# Mutating a nanobody against a DUF3024 domain-containing protein

The target was a DUF3024 domain-containing protein from Desulfosarcina.

Target sequence: MSFSEFELKRIDKLVGTFCRNRVPERARDQLRYSFRVEGQNVIVSEERNRRGKQEGWVVLDIARFRYVKSTRRWKLYWMRISGKWQLYEPCNEDKNLETLIEAIGKDTYGCFFG

Starting nanobody, numbered sequentially: QVQLVESGGGLVQAGGSLRLACIASGRTFDQYHMAWFRQAPGKEREFVAAIRSKLGRTYYGESVKGRFTISRDNAKNTVYLQMNRLKPEDTAVYFCAADLESRYGIDDPDFILFWGQGTQVTVSS

A model of the two together, with the target as the first chain:
């Protein structure tokens, strides 16, 4: 009950488009990105399937956008190897979700995509 | 699509050096982790070296650590493998490999998205 239907559609347009556009068509049977909404969090996951194996998809959460209603700003977190979320210091918050999505795409320090 | 073409293989005496190159075609070379694998006859592909797209972090298989150096030149869409102090057991077909930026290990051949056709390296005694 955290986001309105309008907000969910906007999140799908912005984050969903990022997920769909990142992977070349040839690679989509081995690599895909998805997102899910949990409360005020939008979580992006990387999913991989081994070449020629029938083991299903291995899922790793890589980014989390947290909307803070009191400030109307988004915070950006990345997933450490430890399994703990850490605030992404180079671009840790913004009013516009688009700005944070752009920061993930650049991934200047290899925090999201290695 | 990414296409990878290796070069620089050949015959060399033990103790010698070779430099392999792999030229990648494609629009987004700077988004790929690049690696070298090798395969001797009758053996499985073995991880040799990798270089990440961001920050240039490098990784080496235990058998080549200290002797081989991987590097990349994003302006030329090229990854290199400098092989020094070569041994007969380094004899193999060497494959260039590319994986899209991802958190999974680039040293696992099952996760590699694109392979080159390979270049033969033969080290004689």
């Amino acid at each position: 009950m955290s986001f309105s239907e309008f907000e969910l559609k906007r999140i799908d347009k912005l984050v969903g488009t990022f997920c769909r556009n990142r992977v070349p068509e040839r690679a989509r049977d081995q690599l895909r990105y998805s997102f899910r909404v949990e409360g005020q969090n939008v979580i992006v996951s990387e999913e991989r399937n081994r070449r020629g194996k029938q083991e299903g998809w291995v899922v790793l959460d890589i980014a989390r956008f947290r909307y803070v209603k009191s400030t109307r700003r988004w915070k950006l977190y990345w997933m450490r190897i430890s399994g703990k979320w850490q605030l992404y210091e180079p671009c840790n918050e913004d009013k516009n979700l688009e700005t944070l999505i752009e920061a993930i795409g650049k991934d200047t320090y290899g925090c999201f995509f290695g | 699509q990414v296409q990878l073409v290796e070069s620089g293989g050949g015959l060399v005496q033990a103790g010698g050096s070779l430099r392999l190159a792999c030229i990648a075609s494609g629009r987004t070379f700077d988004q790929y982790h690049m690696a070298w694998f090798r395969q001797a006859p009758g053996k499985e592909r073995e991880f040799v070296a990798a270089i990440r797209s961001k920050l240039g972090r490098t990784y080496y298989g235990e058998s080549v650590k200290g002797r081989f150096t991987i590097s990349r030149d994003n302006a030329k869409n090229t990854v290199y493998l400098q092989m020094n102090r070569l041994k007969p057991e380094d004899t193999a077909v060497y494959f260039c490999a590319a994986d899209l930026e991802s958190r999974y290990g680039i040293d696992d051949p099952d996760f590699i998205l694109f392979w080159g056709q390979g270049t033969q390296v033969t080290v004689s005694s």

All structures and binding effects described here were computed, and however reasonable they look, they remain unmeasured predictions.

## L55D

The first mutation put aspartate in place of CDR2 residue L55, which lay against target Y109. Predicted affinity fell, so the starting nanobody remained the parent sequence, the best design so far. The mutant could not be placed reliably on the target. A short, charged side chain was probably a poor substitute for leucine beside an aromatic ring.

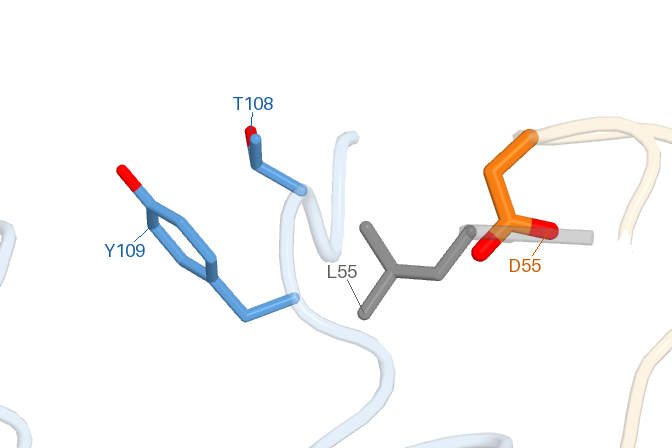
L55D near target T108 and Y109, with the old side chain gray, the new one orange and target residues blue. The close-ups each come from a single predicted structure, whose polar contacts are dashed; the text counts only contacts that most of the models share.

## R103H and I112Y

In CDR3, R103 touched target L60, F112 and F113 and hydrogen-bonded to the backbone of target M79 and C111. Binder I112 bonded through its backbone to target R51. With histidine and tyrosine in their places, predicted affinity rose, and this mutant became the parent sequence.

H103 stayed against target L60 and F113 and added a side-chain hydrogen bond to target E46, while Y112 made no lasting contact. Histidine's compact, polar ring may have suited this partly hydrophobic site, but neither mutation was tested alone.

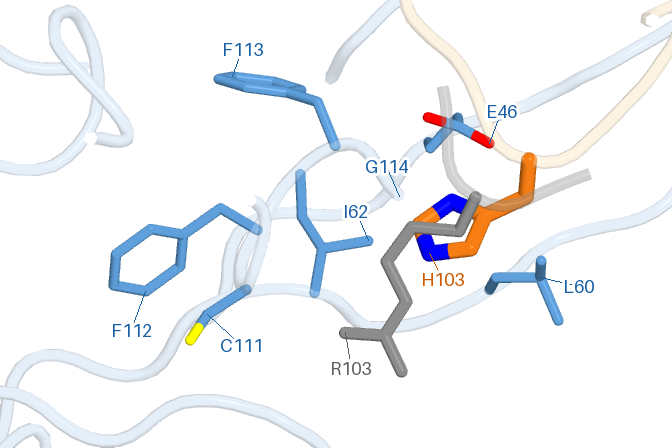
R103H among target E46, L60, F112 and F113.

## L100A and Y104L

This mutant shrank two CDR3 side chains: L100, which touched target R22 and V23, and Y104, which covered target R48 and V58. Predicted affinity fell sharply, and no trustworthy complex emerged. Lost hydrophobic contact was a likely cause, although the share of each mutation was unknown.

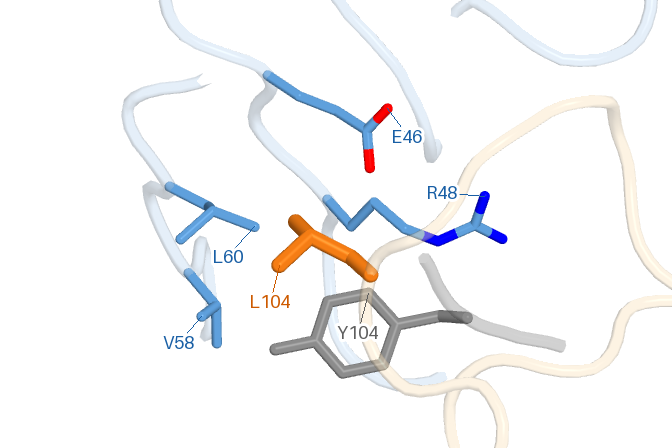
Y104L beside target E46, R48, V58 and L60.

## F111W

CDR3 residue F111, resting against target Q30 and R48, was enlarged to tryptophan. Predicted affinity held level, and the mutation was not kept. W111 lay along target R48 and R50, with a backbone hydrogen bond to the former. Either aromatic ring apparently served beside arginine.

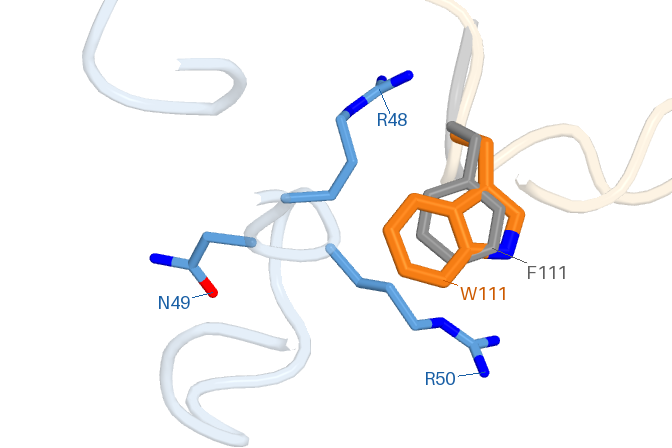
F111W near target R48, N49 and R50, with the old binder laid onto the new pose.

## Y104F

Phenylalanine removed the hydroxyl from binder Y104, whose ring met target R48 and V58. There was little change in predicted affinity, and the parent sequence stayed. F104 retained those contacts and reached target E46, suggesting that the hydroxyl was dispensable.

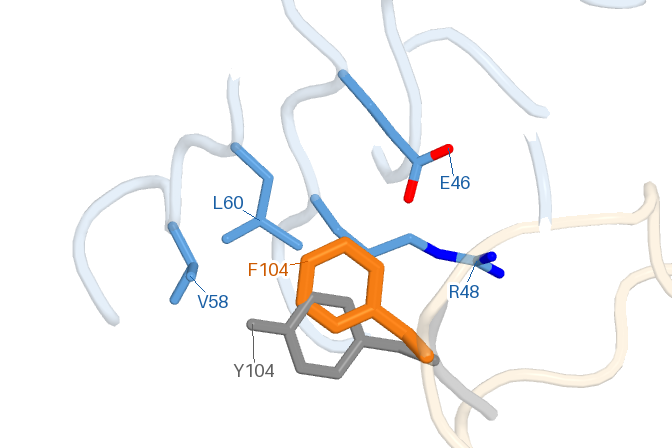
Y104F with target E46, R48, V58 and L60.

## Y104H and D108T

Histidine replaced the same tyrosine over target R48 and V58, while threonine replaced D108, a CDR3 residue with no persistent partner. Predicted affinity stayed about the same, so neither was adopted. H104 touched only target R48, and T108 found no steady contact. A new hydrogen bond from binder H103 to the backbone of target F112 may have offset the reduced packing.

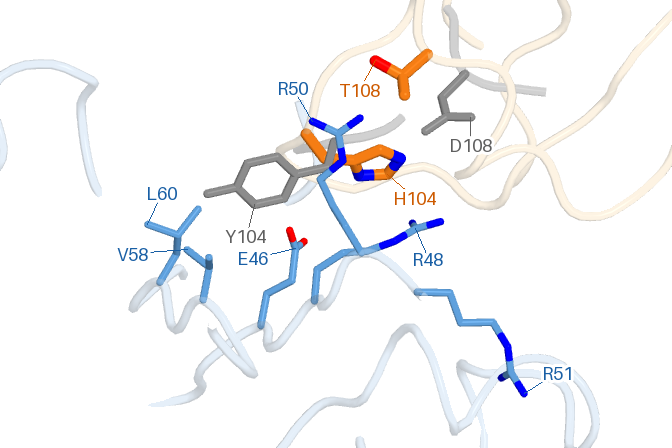
Y104H and D108T with target R48, R50, R51 and V58.

## Y104M

Next, flexible methionine took the place of the Y104 ring against target R48 and V58. This left predicted affinity essentially unchanged, and tyrosine was retained. M104 spread across target E46, R48, V58 and L60, but binder L100 lost touch with target R22 and V23. Position 104 evidently did not require an aromatic ring.

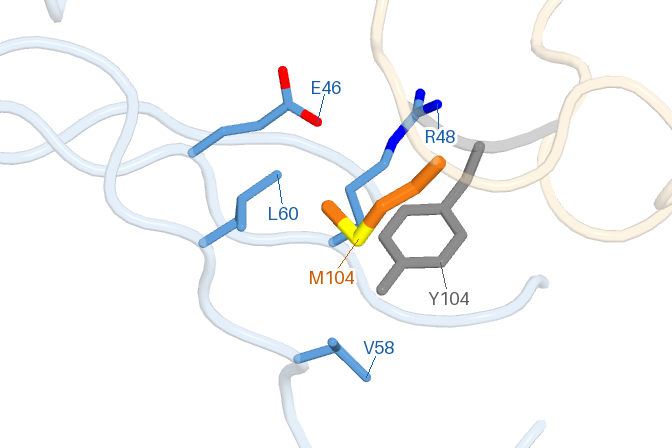
Y104M against target E46, R48, V58 and L60.

## D99Q

CDR3 residue D99, which formed a salt bridge with target R48, became neutral glutamine. Predicted affinity hardly moved, and the parent sequence stood. Q99 hydrogen-bonded to the same arginine, while binder E101 gained a salt bridge with target R22 but approached the like-charged target D107. A polar partner for that arginine seemed sufficient.

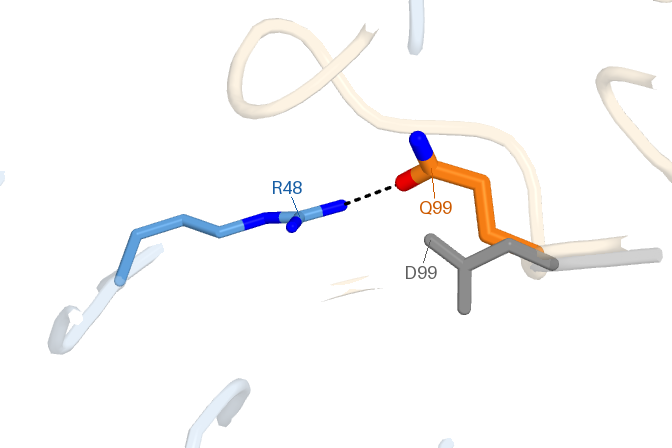
D99Q next to target R48.

## R52Q and D110K

Glutamine replaced CDR2 residue R52, which touched target G114, and lysine replaced CDR3 residue D110, which only grazed target Q30 and R51. A steep fall in predicted affinity followed, with no dependable binding pose. Lysine may have been repelled by the target's basic R50, R51 and K53, though losing the binder's arginine could also have mattered.

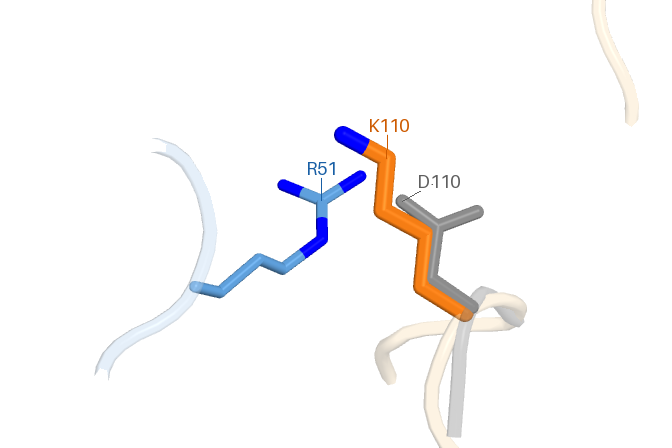
D110K near target R51, with the mutant laid onto the earlier design's pose.

## Y104W

Tryptophan put a larger ring where binder Y104 met target R48 and V58. Predicted affinity neither rose nor fell appreciably, and the mutation was dropped. W104 kept both contacts and hydrogen-bonded to target E46. The site appeared to have room for extra bulk without rewarding it.

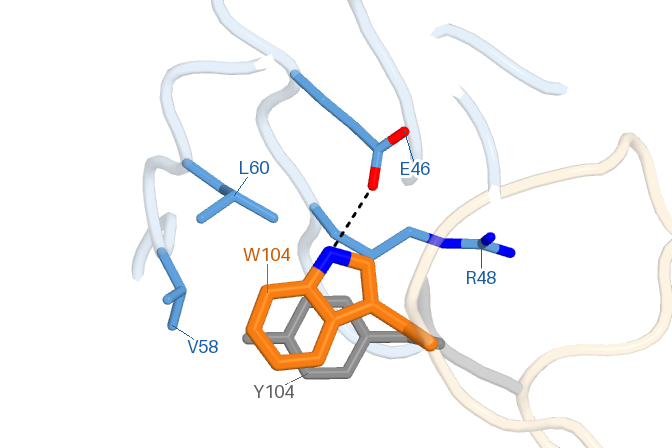
Y104W alongside target E46, R48, V58 and L60.

## Q31W and D108Y

Aromatic residues replaced CDR1 residue Q31, which brushed target R22 and G105, and binder D108, which lacked a stable contact. Predicted affinity fell a long way, and the mutant's placement was uncertain. The sparse original contacts did not explain this, though crowding by either ring was possible.

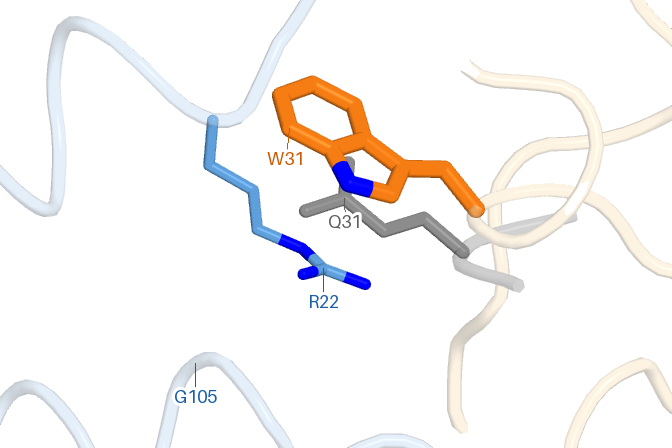
Q31W near target R22 and G105.

## R52K and S102P

Lysine replaced binder R52 beside target G114, and proline replaced CDR3 residue S102. That serine touched target L31, hydrogen-bonded to target R48 and paired backbone to backbone with target F113. Predicted affinity fell heavily, and no credible complex was obtained. Proline was the likelier cause, since it lacks both a hydroxyl and a backbone NH and restricts loop shape, but it was not tested alone.

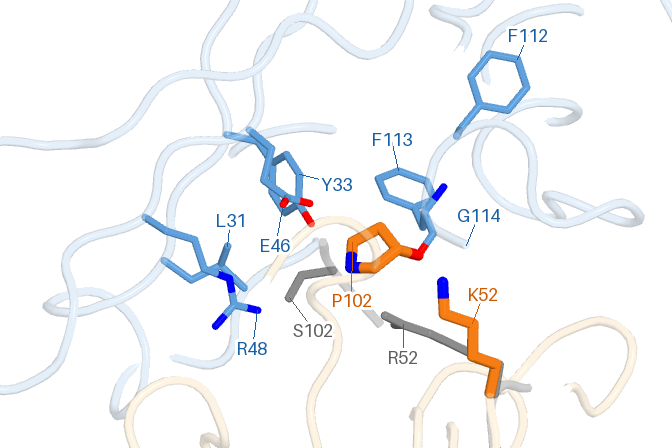
S102P and R52K with target L31, R48, F113 and G114.

## E101S

CDR3 residue E101, whose only steady link was a backbone hydrogen bond to target R22, was shortened to serine. Predicted affinity rose substantially, making this mutant the new parent sequence.

S101 hydrogen-bonded to target E46. Elsewhere, binder V2 and L100 gained backbone bonds to target R26 and R22, respectively, and binder H33 bonded to the backbone of target F113. A small, neutral hydroxyl probably fitted better than a carboxylate near the target's acidic E46 and D107, letting the nanobody settle.

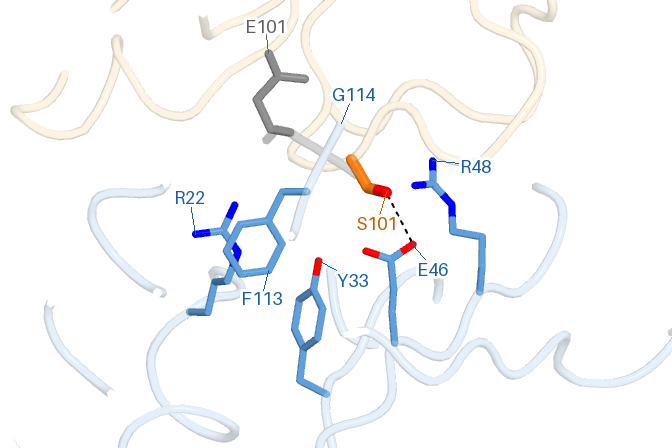
E101S among target R22, Y33, E46 and R48.

## R52K and Y104H

Two earlier mutations were combined in this new background. Binder R52 still touched target G114, while Y104 now lay against target E46, R48 and L60, hydrogen-bonding to the glutamate. Predicted affinity rose, and both mutations entered the parent sequence.

K52 kept the contact with target G114, and H104 covered target R48, V58 and L60. These modest shifts did not explain the gain, and neither mutation could be credited alone. Lysine's acceptance here did strengthen the suspicion against S102P.

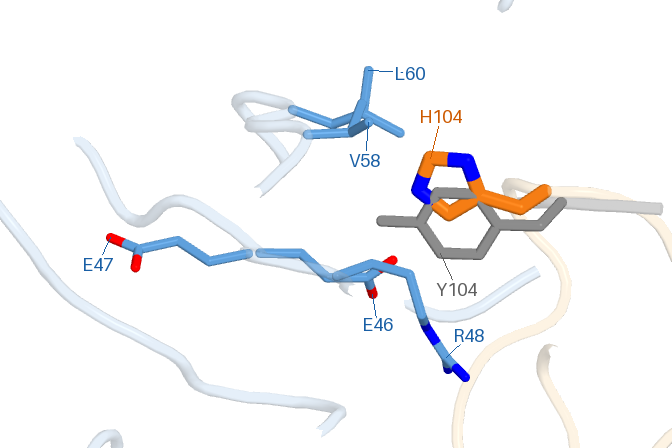
Y104H beside target E46, R48, V58 and L60.

## L100F and S101D

Phenylalanine replaced binder L100, nestled against target V23 and L31, and aspartate replaced S101, the hydrogen-bond partner of target E46. Predicted affinity fell markedly, leaving no reliable pose. The ring may have been too bulky, the aspartate may have repelled that glutamate, or both.

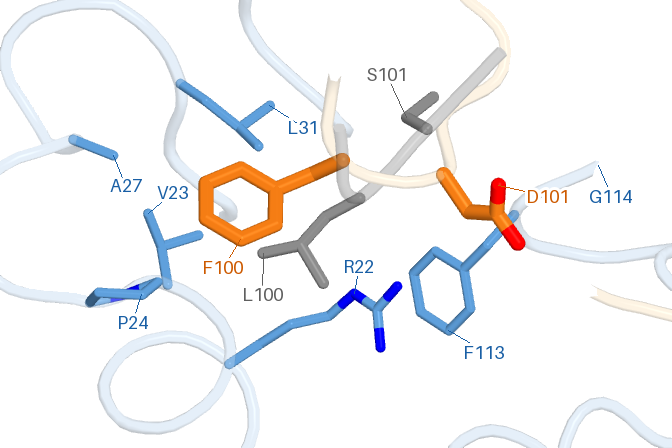
L100F and S101D with target R22, V23, L31 and F113.

## Q31I and F111W

Binder Q31, in light contact with target R22 and G105, became isoleucine, and F111, lying along target R48 and R50, became tryptophan. Predicted affinity was comparable to that of the parent sequence, which was retained. I31 remained peripheral, while W111 kept the arginine contacts and added target N49. Again, the larger ring brought no evident benefit.

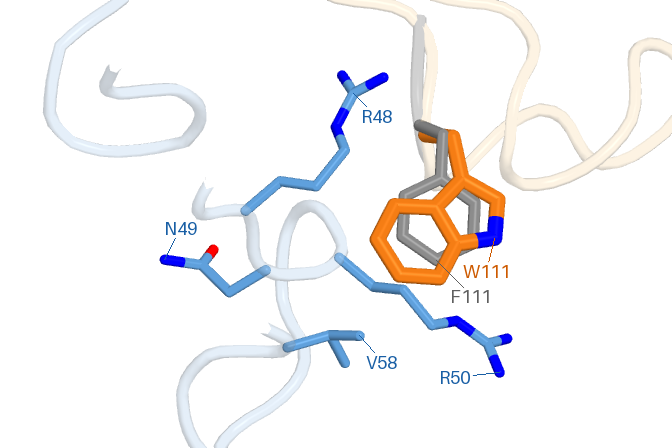
F111W along target R48, N49 and R50.

## L100P

Proline replaced binder L100 at the patch formed by target V23 and L31. The fall in predicted affinity was large, and leucine stayed. P100 touched target L31 and made a backbone hydrogen bond to target R22, but no longer reached target V23. Reduced hydrophobic coverage and a constrained backbone were plausible causes.

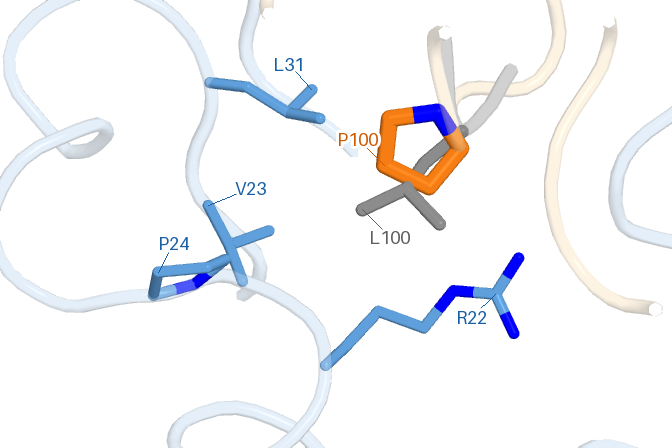
L100P near target R22, V23, P24 and L31.

## What the predictions favored

The best design carried R52K, E101S, R103H, Y104H and I112Y, and its predicted affinity was far above that of the starting nanobody.

Final sequence: QVQLVESGGGLVQAGGSLRLACIASGRTFDQYHMAWFRQAPGKEREFVAAIKSKLGRTYYGESVKGRFTISRDNAKNTVYLQMNRLKPEDTAVYFCAADLSSHHGIDDPDFYLFWGQGTQVTVSS

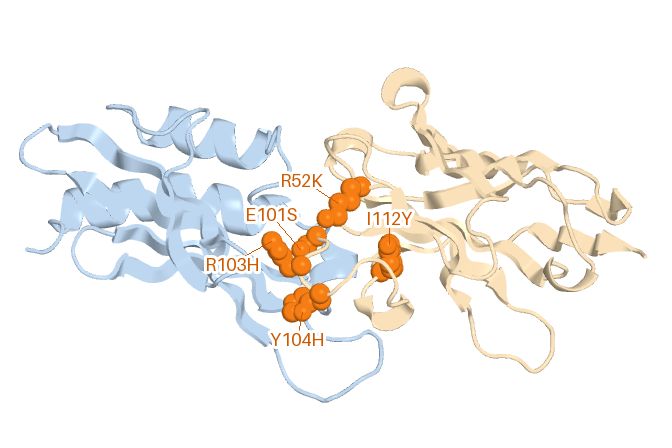
The final complex, with the target pale blue, the binder pale orange and side chains that differ from the start as orange spheres.

CDR3 carried most of the modelled interface. The predictions favored leucine at binder position 100 against target V23 and L31, small neutral serine at 101 facing target E46, and serine at 102, whose backbone paired with target F113. Histidine suited 103 beside target L60 and F113. Position 104 accepted several rings or methionine over target R48 and V58.

The target's arginine-rich stretch was met by an acidic or polar side chain at binder position 99, aspartates at 108 and 110, and an aromatic ring at 111. Binder L113 and F114 covered the area around target A27, while in CDR2 the predictions favored hydrophobic L55 against target Y109.

The clearest mutations to avoid were proline at binder position 100 and aspartate at 55, with glutamate at 101 also disfavored. Paired mutations gave less certain warnings against alanine or phenylalanine at 100, aspartate at 101, proline at 102, glutamine at 52, lysine at 110, and large rings at 31 or 108.